# A minibinder for bacterial 8-oxo-dGTP diphosphatase

The target was bacterial 8-oxo-dGTP diphosphatase: MQKQQVDVVAGVICKEDKILICRRKAGKQQAGLWEFPGGKIEKGESHQEALKREIQEELQINILPQEYITKVVHEYAHAVIVLWVYKAAYLEGSITPTDHDKTLWISAEELNKFELAPADQPVVPFLI

The starting binder was: LPGETPEEKEMRQNMMFLPVQQAAFPIFMQLLAENKGDEARRKRIRKEYADGMHGVEDALEAQ

Modelled complex:
Amino acid sequence: MQKQQVDVVAGVICKEDKILICRRKAGKQQAGLWEFPGGKIEKGESHQEALKREIQEELQINILPQEYITKVVHEYAHAVIVLWVYKAAYLEGSITPTDHDKTLWISAEELNKFELAPADQPVVPFLI
Amino acid sequence: LPGETPEEKEMRQNMMFLPVQQAAFPIFMQLLAENKGDEARRKRIRKEYADGMHGVEDALEAQ
């Protein structure tokens, strides 16, 4: 097998009937685009462990990972990137972003009002 | 496959999933663009895409 797989998790974090979207801040790749928050899965972590850790690091809140939604696969010259997307319940904490300049709780139907990063766009059909 | 590690199996499944995703997503986006203003049809288009992609995953998992 020739390429390495890099696994990334993202969370569709729900509070009541709303989902959380986050806008990448200036100086980051794809600044100004909205995304579902997450990050790379580290060696030895389950997907659920990685999601909880990334969300705590990026937003300083606690969540409960729930069902798997979908994956989005991207192939690059040196790696295959797999985005594993999960639903998650918001549990507690005040959103304190470290890598995002705006966060919003929206209904899923409002997603079409926001410019999502290309990697996150294929997730939308599973939410509406 | 015989002699395949779990890591190799997952890579194989992802490489089989990728061309289906690449073919399906642009068609999905085109259908949405062609049906602006028809929200009932757009909802059906989104559901069909989501169900189709879950079906591909299920088929690949069953080997």

All structures and binding effects described here were computed, not measured.

## The binder's loop and the contacts along the target's strands

The first variant, D38→N, was predicted to bind better than the starting design. Binder position 38 lay in the loop between the two helices, and neither aspartate nor asparagine made a steady contact with the target. The mutation removed a negative charge with little change in shape, but the contacts did not explain the gain. D38→N was carried forward.

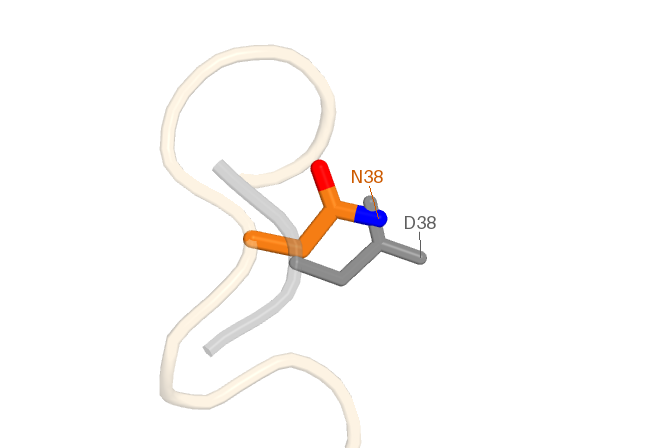
D38→N, with the old binder laid onto the new pose, the old side chain gray and the new one orange; target residues, blue in close-ups, are too distant to appear here. Throughout, dashed lines are the polar contacts of just the one model drawn; only those that persist from model to model count as bonds in the text.

After F25→A + E57→D, the binder lost predicted affinity relative to the best design so far, and both mutations were dropped. On helix 1, F25 had rested against target P122 and P125, whereas alanine reached only P122. On helix 2, the shorter D57 preserved the salt bridge that E57 had made with target K71. Other contacts shifted along helix 1, where F28 lost target F126 and L18 gained target H74. Because the mutations came together, neither could be blamed alone.

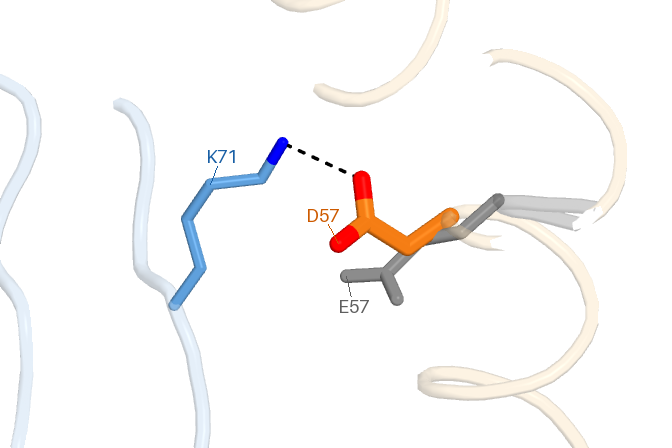
E57→D beside target K71, with the old binder laid onto the new pose.

Adding M15→R was expected to weaken binding. M15, on helix 1, had grazed target E75 and V80. Arginine might seem a natural partner for that glutamate, yet it formed no salt bridge and only brushed target Q2. Binder M11 also lost its contact with target V80 and its backbone hydrogen bond to target Q5, suggesting that the cost lay in unsettling a neighbor. M15 stayed.

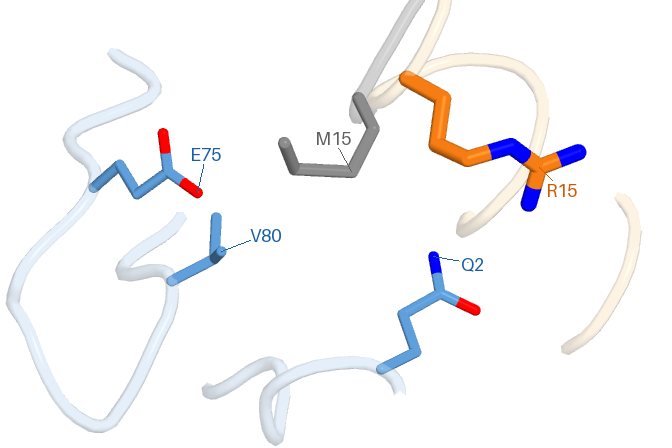
M15→R with target Q2, E75 and V80.

With E57→S in place, the variant roughly matched the best design so far in predicted binding. Serine replaced the glutamate's packing and salt bridge to target K71 with a hydrogen bond to the same lysine, and binder E10 gained contact with target Q5. The charge pair was apparently dispensable, perhaps because surface salt bridges must compete with water. E57 was retained.

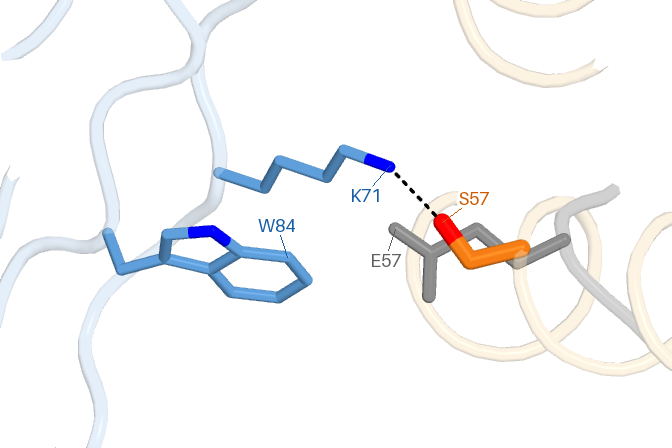
E57→S with target K71 and W84.

For E10→L, the prediction was that binding went down. E10, early in helix 1, had sat near the like charge of target D7, so removing its charge could have helped. However, leucine made only glancing contact with target Q5, and the distant binder residue R42 lost its hydrogen bond to the backbone of target I128. A hydrophobic side chain was probably a poor match for this polar patch, and the mutation was discarded.

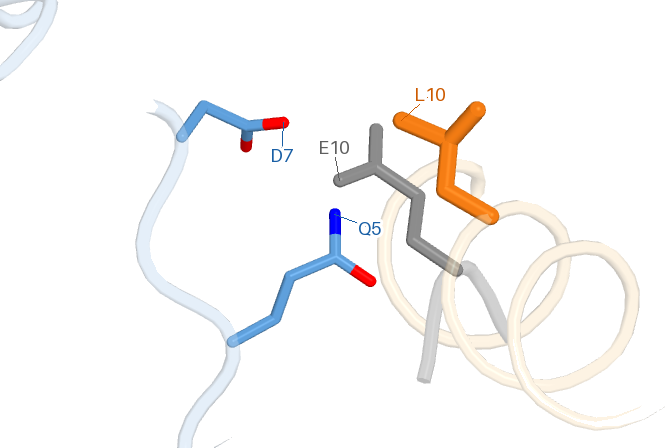
E10→L near target Q5 and D7.

## The target's C-terminal helix

After R46→I, computed affinity fell far below that of the best design so far. From helix 2, R46 had lain against target F126 and hydrogen-bonded to the backbone of target P125, F126 and I128. The end of a helix exposes carbonyl oxygens, which suit the long reach and hydrogen-bond donors of arginine. An isoleucine side chain offers neither, a likely reason for the loss, although the variant could not be placed reliably enough to read its contacts. R46 stayed.

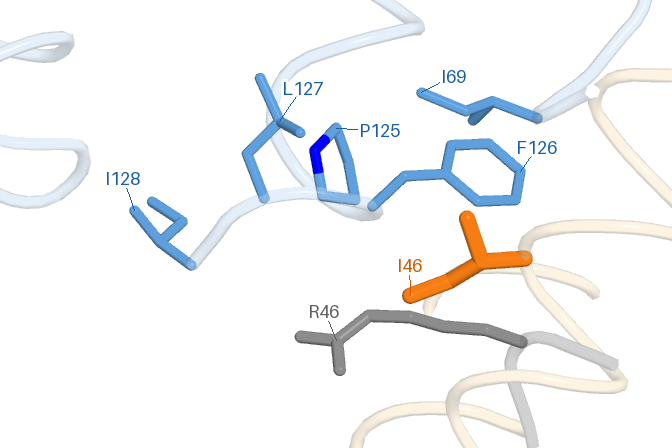
R46→I laid onto the earlier design's pose, with target I69, P125, F126, L127 and I128.

Adding F25→V was predicted to make binding much tighter. Valine kept the contact with target P122 and gave up the one with P125. Meanwhile, binder Q21 gained a hydrogen bond to the backbone of target K71 and contact with V72, and binder M15 settled against target V80, although M11, N14 and F28 each lost some contact. A compact side chain may have let helix 1 seat better along the target's strands. Smaller was not necessarily better, since alanine here had been part of a losing pair. F25→V joined D38→N in the best design so far.

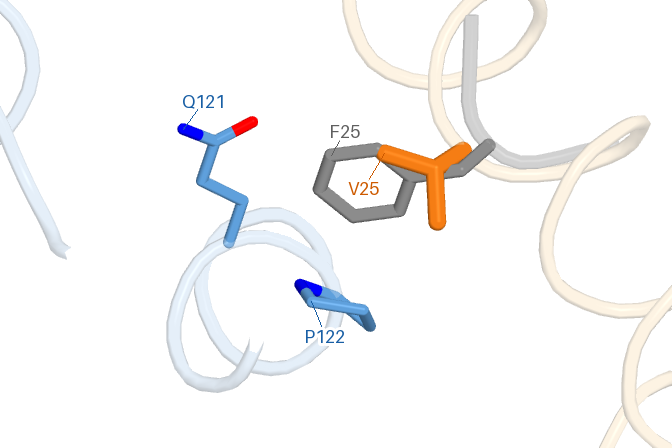
F25→V beside target Q121 and P122, with the old binder laid onto the new pose.

When A50→I was introduced, the best design so far remained the better predicted binder by a wide margin. Both side chains touched target F126 from helix 2, so the added bulk found no new partner. Across the binder, Q21 lost target P122 and its hydrogen bond to the K71 backbone, while M29 lost target V124. Isoleucine probably acted as a wedge in a tight space, and A50 was kept.

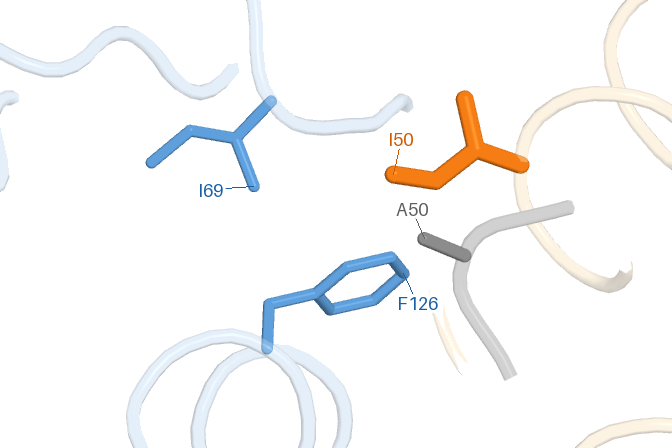
A50→I with target I69 and F126.

## Around target I69 and K71

The prediction for F17→Y was essentially flat binding. Both rings lay against target K71 and V73 from helix 1. The tyrosine added a hydrogen bond to the backbone of K71, but binder Q21 lost its own bond to that residue's backbone. This looked like an exchange with no net benefit, and F17 remained.

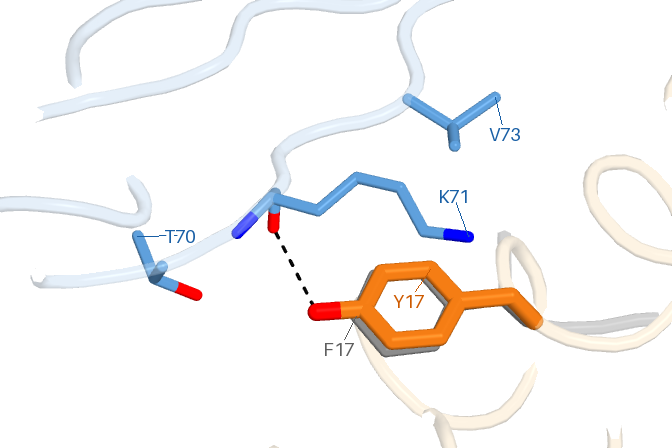
F17→Y with target T70, K71 and V73.

After N14→D + M29→G, the binder showed a large loss in modelled affinity. These helix 1 residues had served different patches: N14 hydrogen-bonded to target Q5 and K71 and touched V73, while M29 covered target V124, P125 and I128. Aspartate lacks the amide's hydrogen-bond donor, and glycine both removes a hydrophobic side chain and tends to loosen a helix. Either could have mattered, but no trustworthy bound structure emerged to show how. Neither was kept.

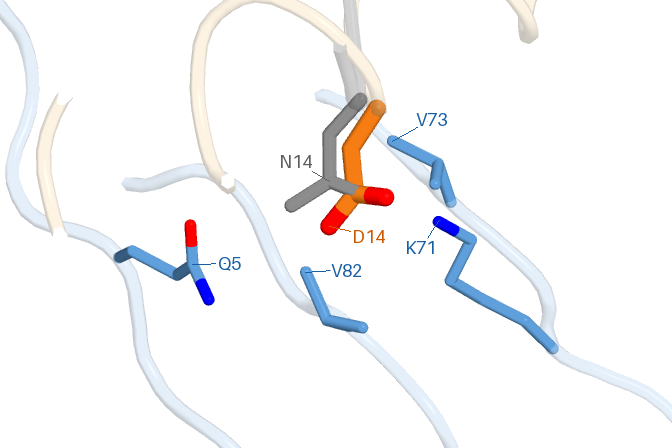
N14→D laid onto the earlier design's pose, with target Q5, K71, V73 and V82.

Adding A50→R was expected to make binding far weaker. Locally, arginine looked useful, keeping contact with target F126 and reaching the backbone of target I69 with a hydrogen bond. Yet binder Q21 and Y49 lost their hydrogen bonds to the target backbone at K71 and P122, respectively, and binder M29 lost target I128. With a hydrophobic and a charged replacement both faring badly, size was the likeliest common cause. Alanine again stayed.

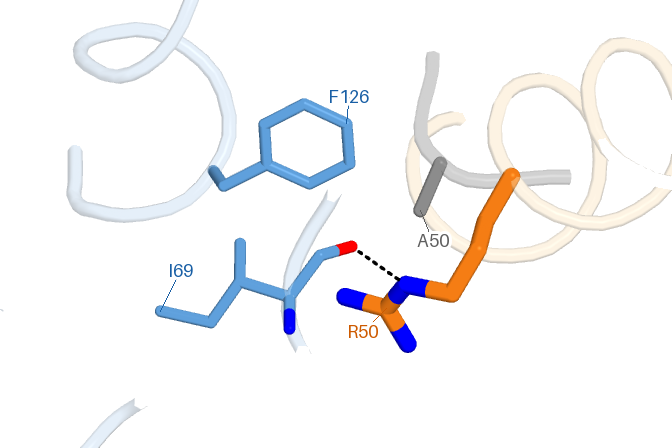
A50→R with target I69 and F126.

With N14→E + L32→E in place, the variant fell far short of the best design so far in predicted binding. E14 formed a salt bridge with target K71 but gave up the asparagine's hydrogen bonds to target Q5 and K71. Late in helix 1, L32 had leaned on target P125 and I128, whereas E32 held no steady contact, and nearby M29 lost target V124 and P125. A charge probably suited that hydrophobic patch poorly, though its effect could not be separated from that of N14→E. Both were dropped.

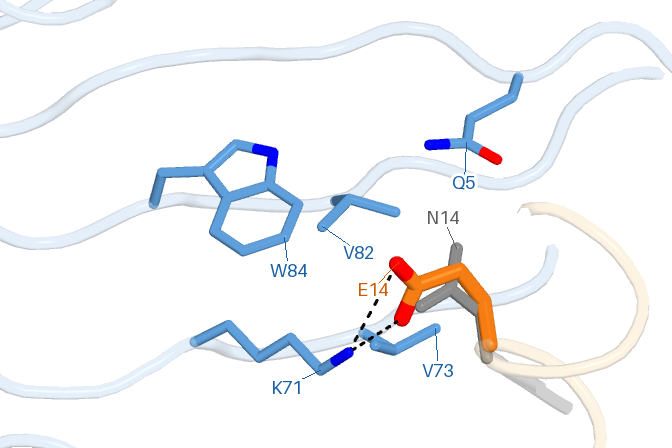
N14→E among target Q5, K71, V73, V82 and W84.

## Along the binder's two helices

For E48→M, predicted binding was about level. Neither side chain at this helix 2 position engaged the target steadily, which probably explained why such a large chemical change mattered so little. E48 was left in place.

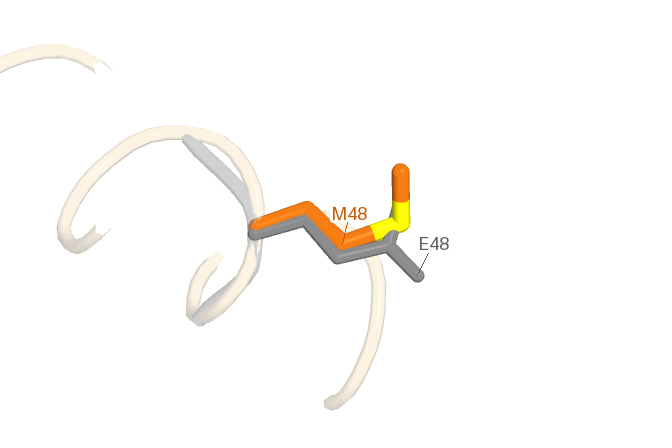
E48→M, with no target residue close enough to be drawn.

After E8→Q + E10→S, computed affinity was on a par with the best design so far. Near the start of helix 1, Q8 lost the faint contact that E8 had made with target Q2. S10 kept a hydrogen bond to target Q5 while removing the like charge near target D7. Taken with E10→L, this suggested that polarity at position 10 mattered more than relief of repulsion, although serine was not tested alone. The pair was not carried forward.

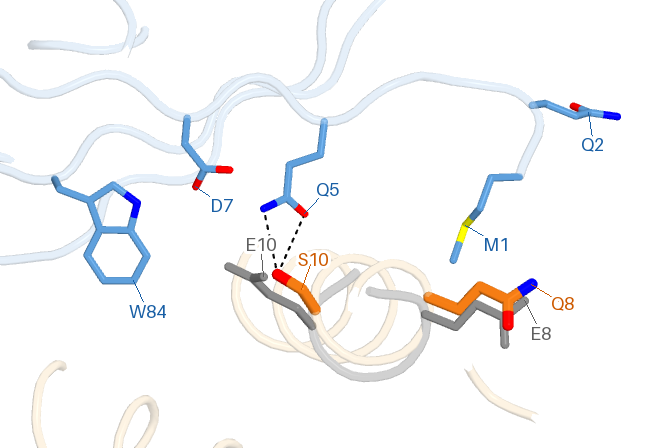
E8→Q + E10→S with target M1, Q2, Q5, D7 and W84.

Adding L18→I was predicted to weaken binding. Both isomers sat against target V73 from the middle of helix 1, so the contacts did not explain the difference. Isoleucine branches closer to the backbone, which may have fitted this site or the helix less well. L18 stayed.

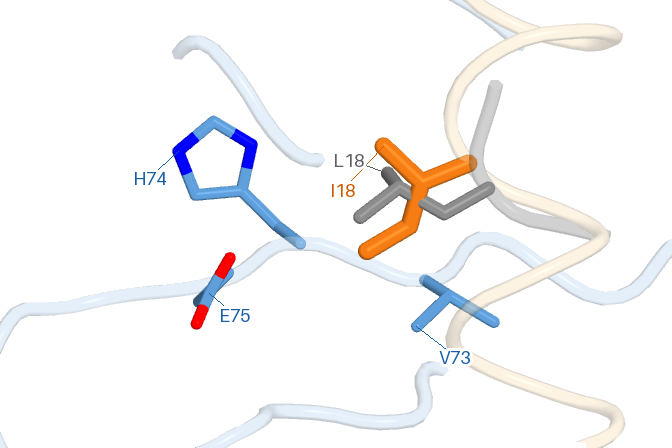
L18→I with target V73, H74 and E75.

Once Q13→K + Y49→L went in, the variant outperformed the best design so far in predicted binding. Position 13, on helix 1, had no steady target contact before or after. On helix 2, leucine gave up the tyrosine's hydrogen bond to the backbone of target P122 but still nestled against P125 and F126. Binder V25 gained contact with target P125, and binder R46 and M53 with target F126. Farther away, binder E10 lost both its bond to target Q5 and its proximity to D7, and binder M15 lost target V80. Closer packing around the target's last helix was a plausible explanation, but neither mutation was tested alone. Both were carried forward.

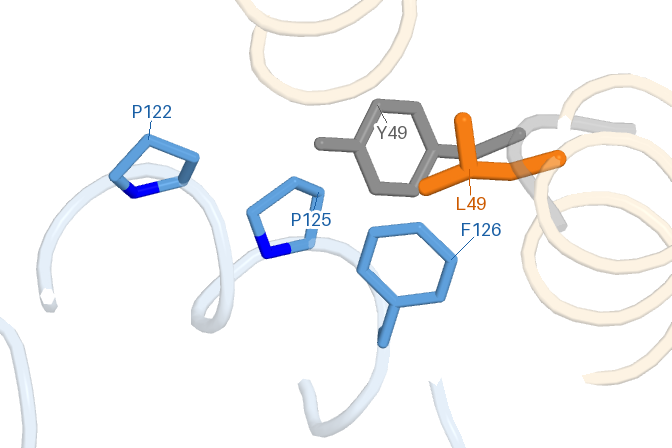
Y49→L with target P122, P125 and F126.

The prediction for E8→D was little change in binding. E8 had no steady target contact in the best design so far, and aspartate gained a hydrogen bond to target Q2. A bond so near the target's N-terminus was probably too exposed or mobile to add much, and E8 was kept.

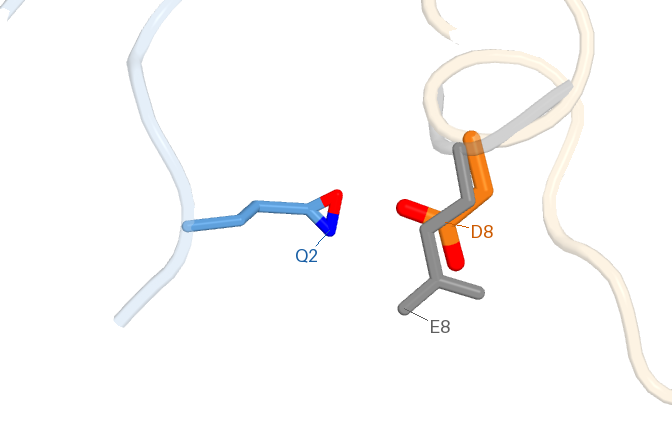
E8→D beside target Q2.

## The whole interface

The best design overall carried Q13→K + F25→V + D38→N + Y49→L and was predicted, with a confidently modelled interface, to bind far better than the starting design.

Its sequence was: LPGETPEEKEMRKNMMFLPVQQAAVPIFMQLLAENKGNEARRKRIRKELADGMHGVEDALEAQ

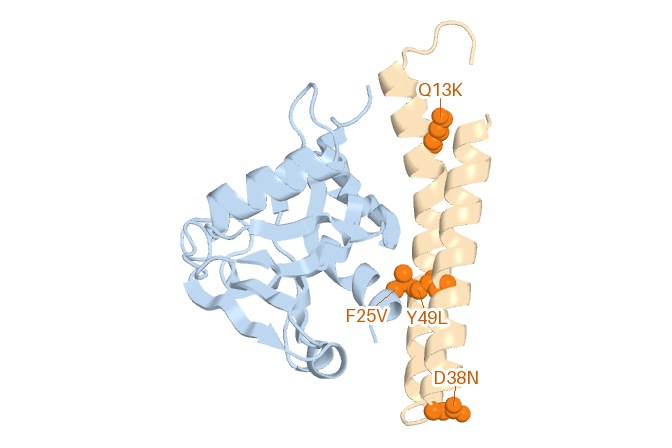
The final complex, with the target pale blue, the binder pale orange and the side chains that differ from the start shown as orange spheres.

The predictions favored a binder that covered two neighboring surfaces. At the target's C-terminal patch, from P122 to I128, they favored nonaromatic hydrophobic side chains: a compact valine at binder position 25, accompanied by M29, L32, L49 and M53. Position 50 did best as a small alanine beside target F126, and position 46 as an arginine able to hydrogen-bond to the target's terminal backbone.

Along the target's strands, the favored design placed an aromatic ring at binder position 17 against target K71 and V73, leucine at 18 against V73, and M11 against target Q5 and V80. Neutral amides at binder positions 14 and 21 supplied hydrogen bonds, as did H54, while position 57 tolerated either glutamate or serine.

The predictions argued against bulk at binder position 50, isoleucine at 18 or 46, arginine at 15 and leucine at 10. Acidic residues at 14 or 32 and glycine at 29 were also disfavored, though only tested in pairs. An added hydrogen bond or salt bridge was not enough to improve predicted binding, which seemed to depend more on side chains sized to keep both binder helices seated on the target.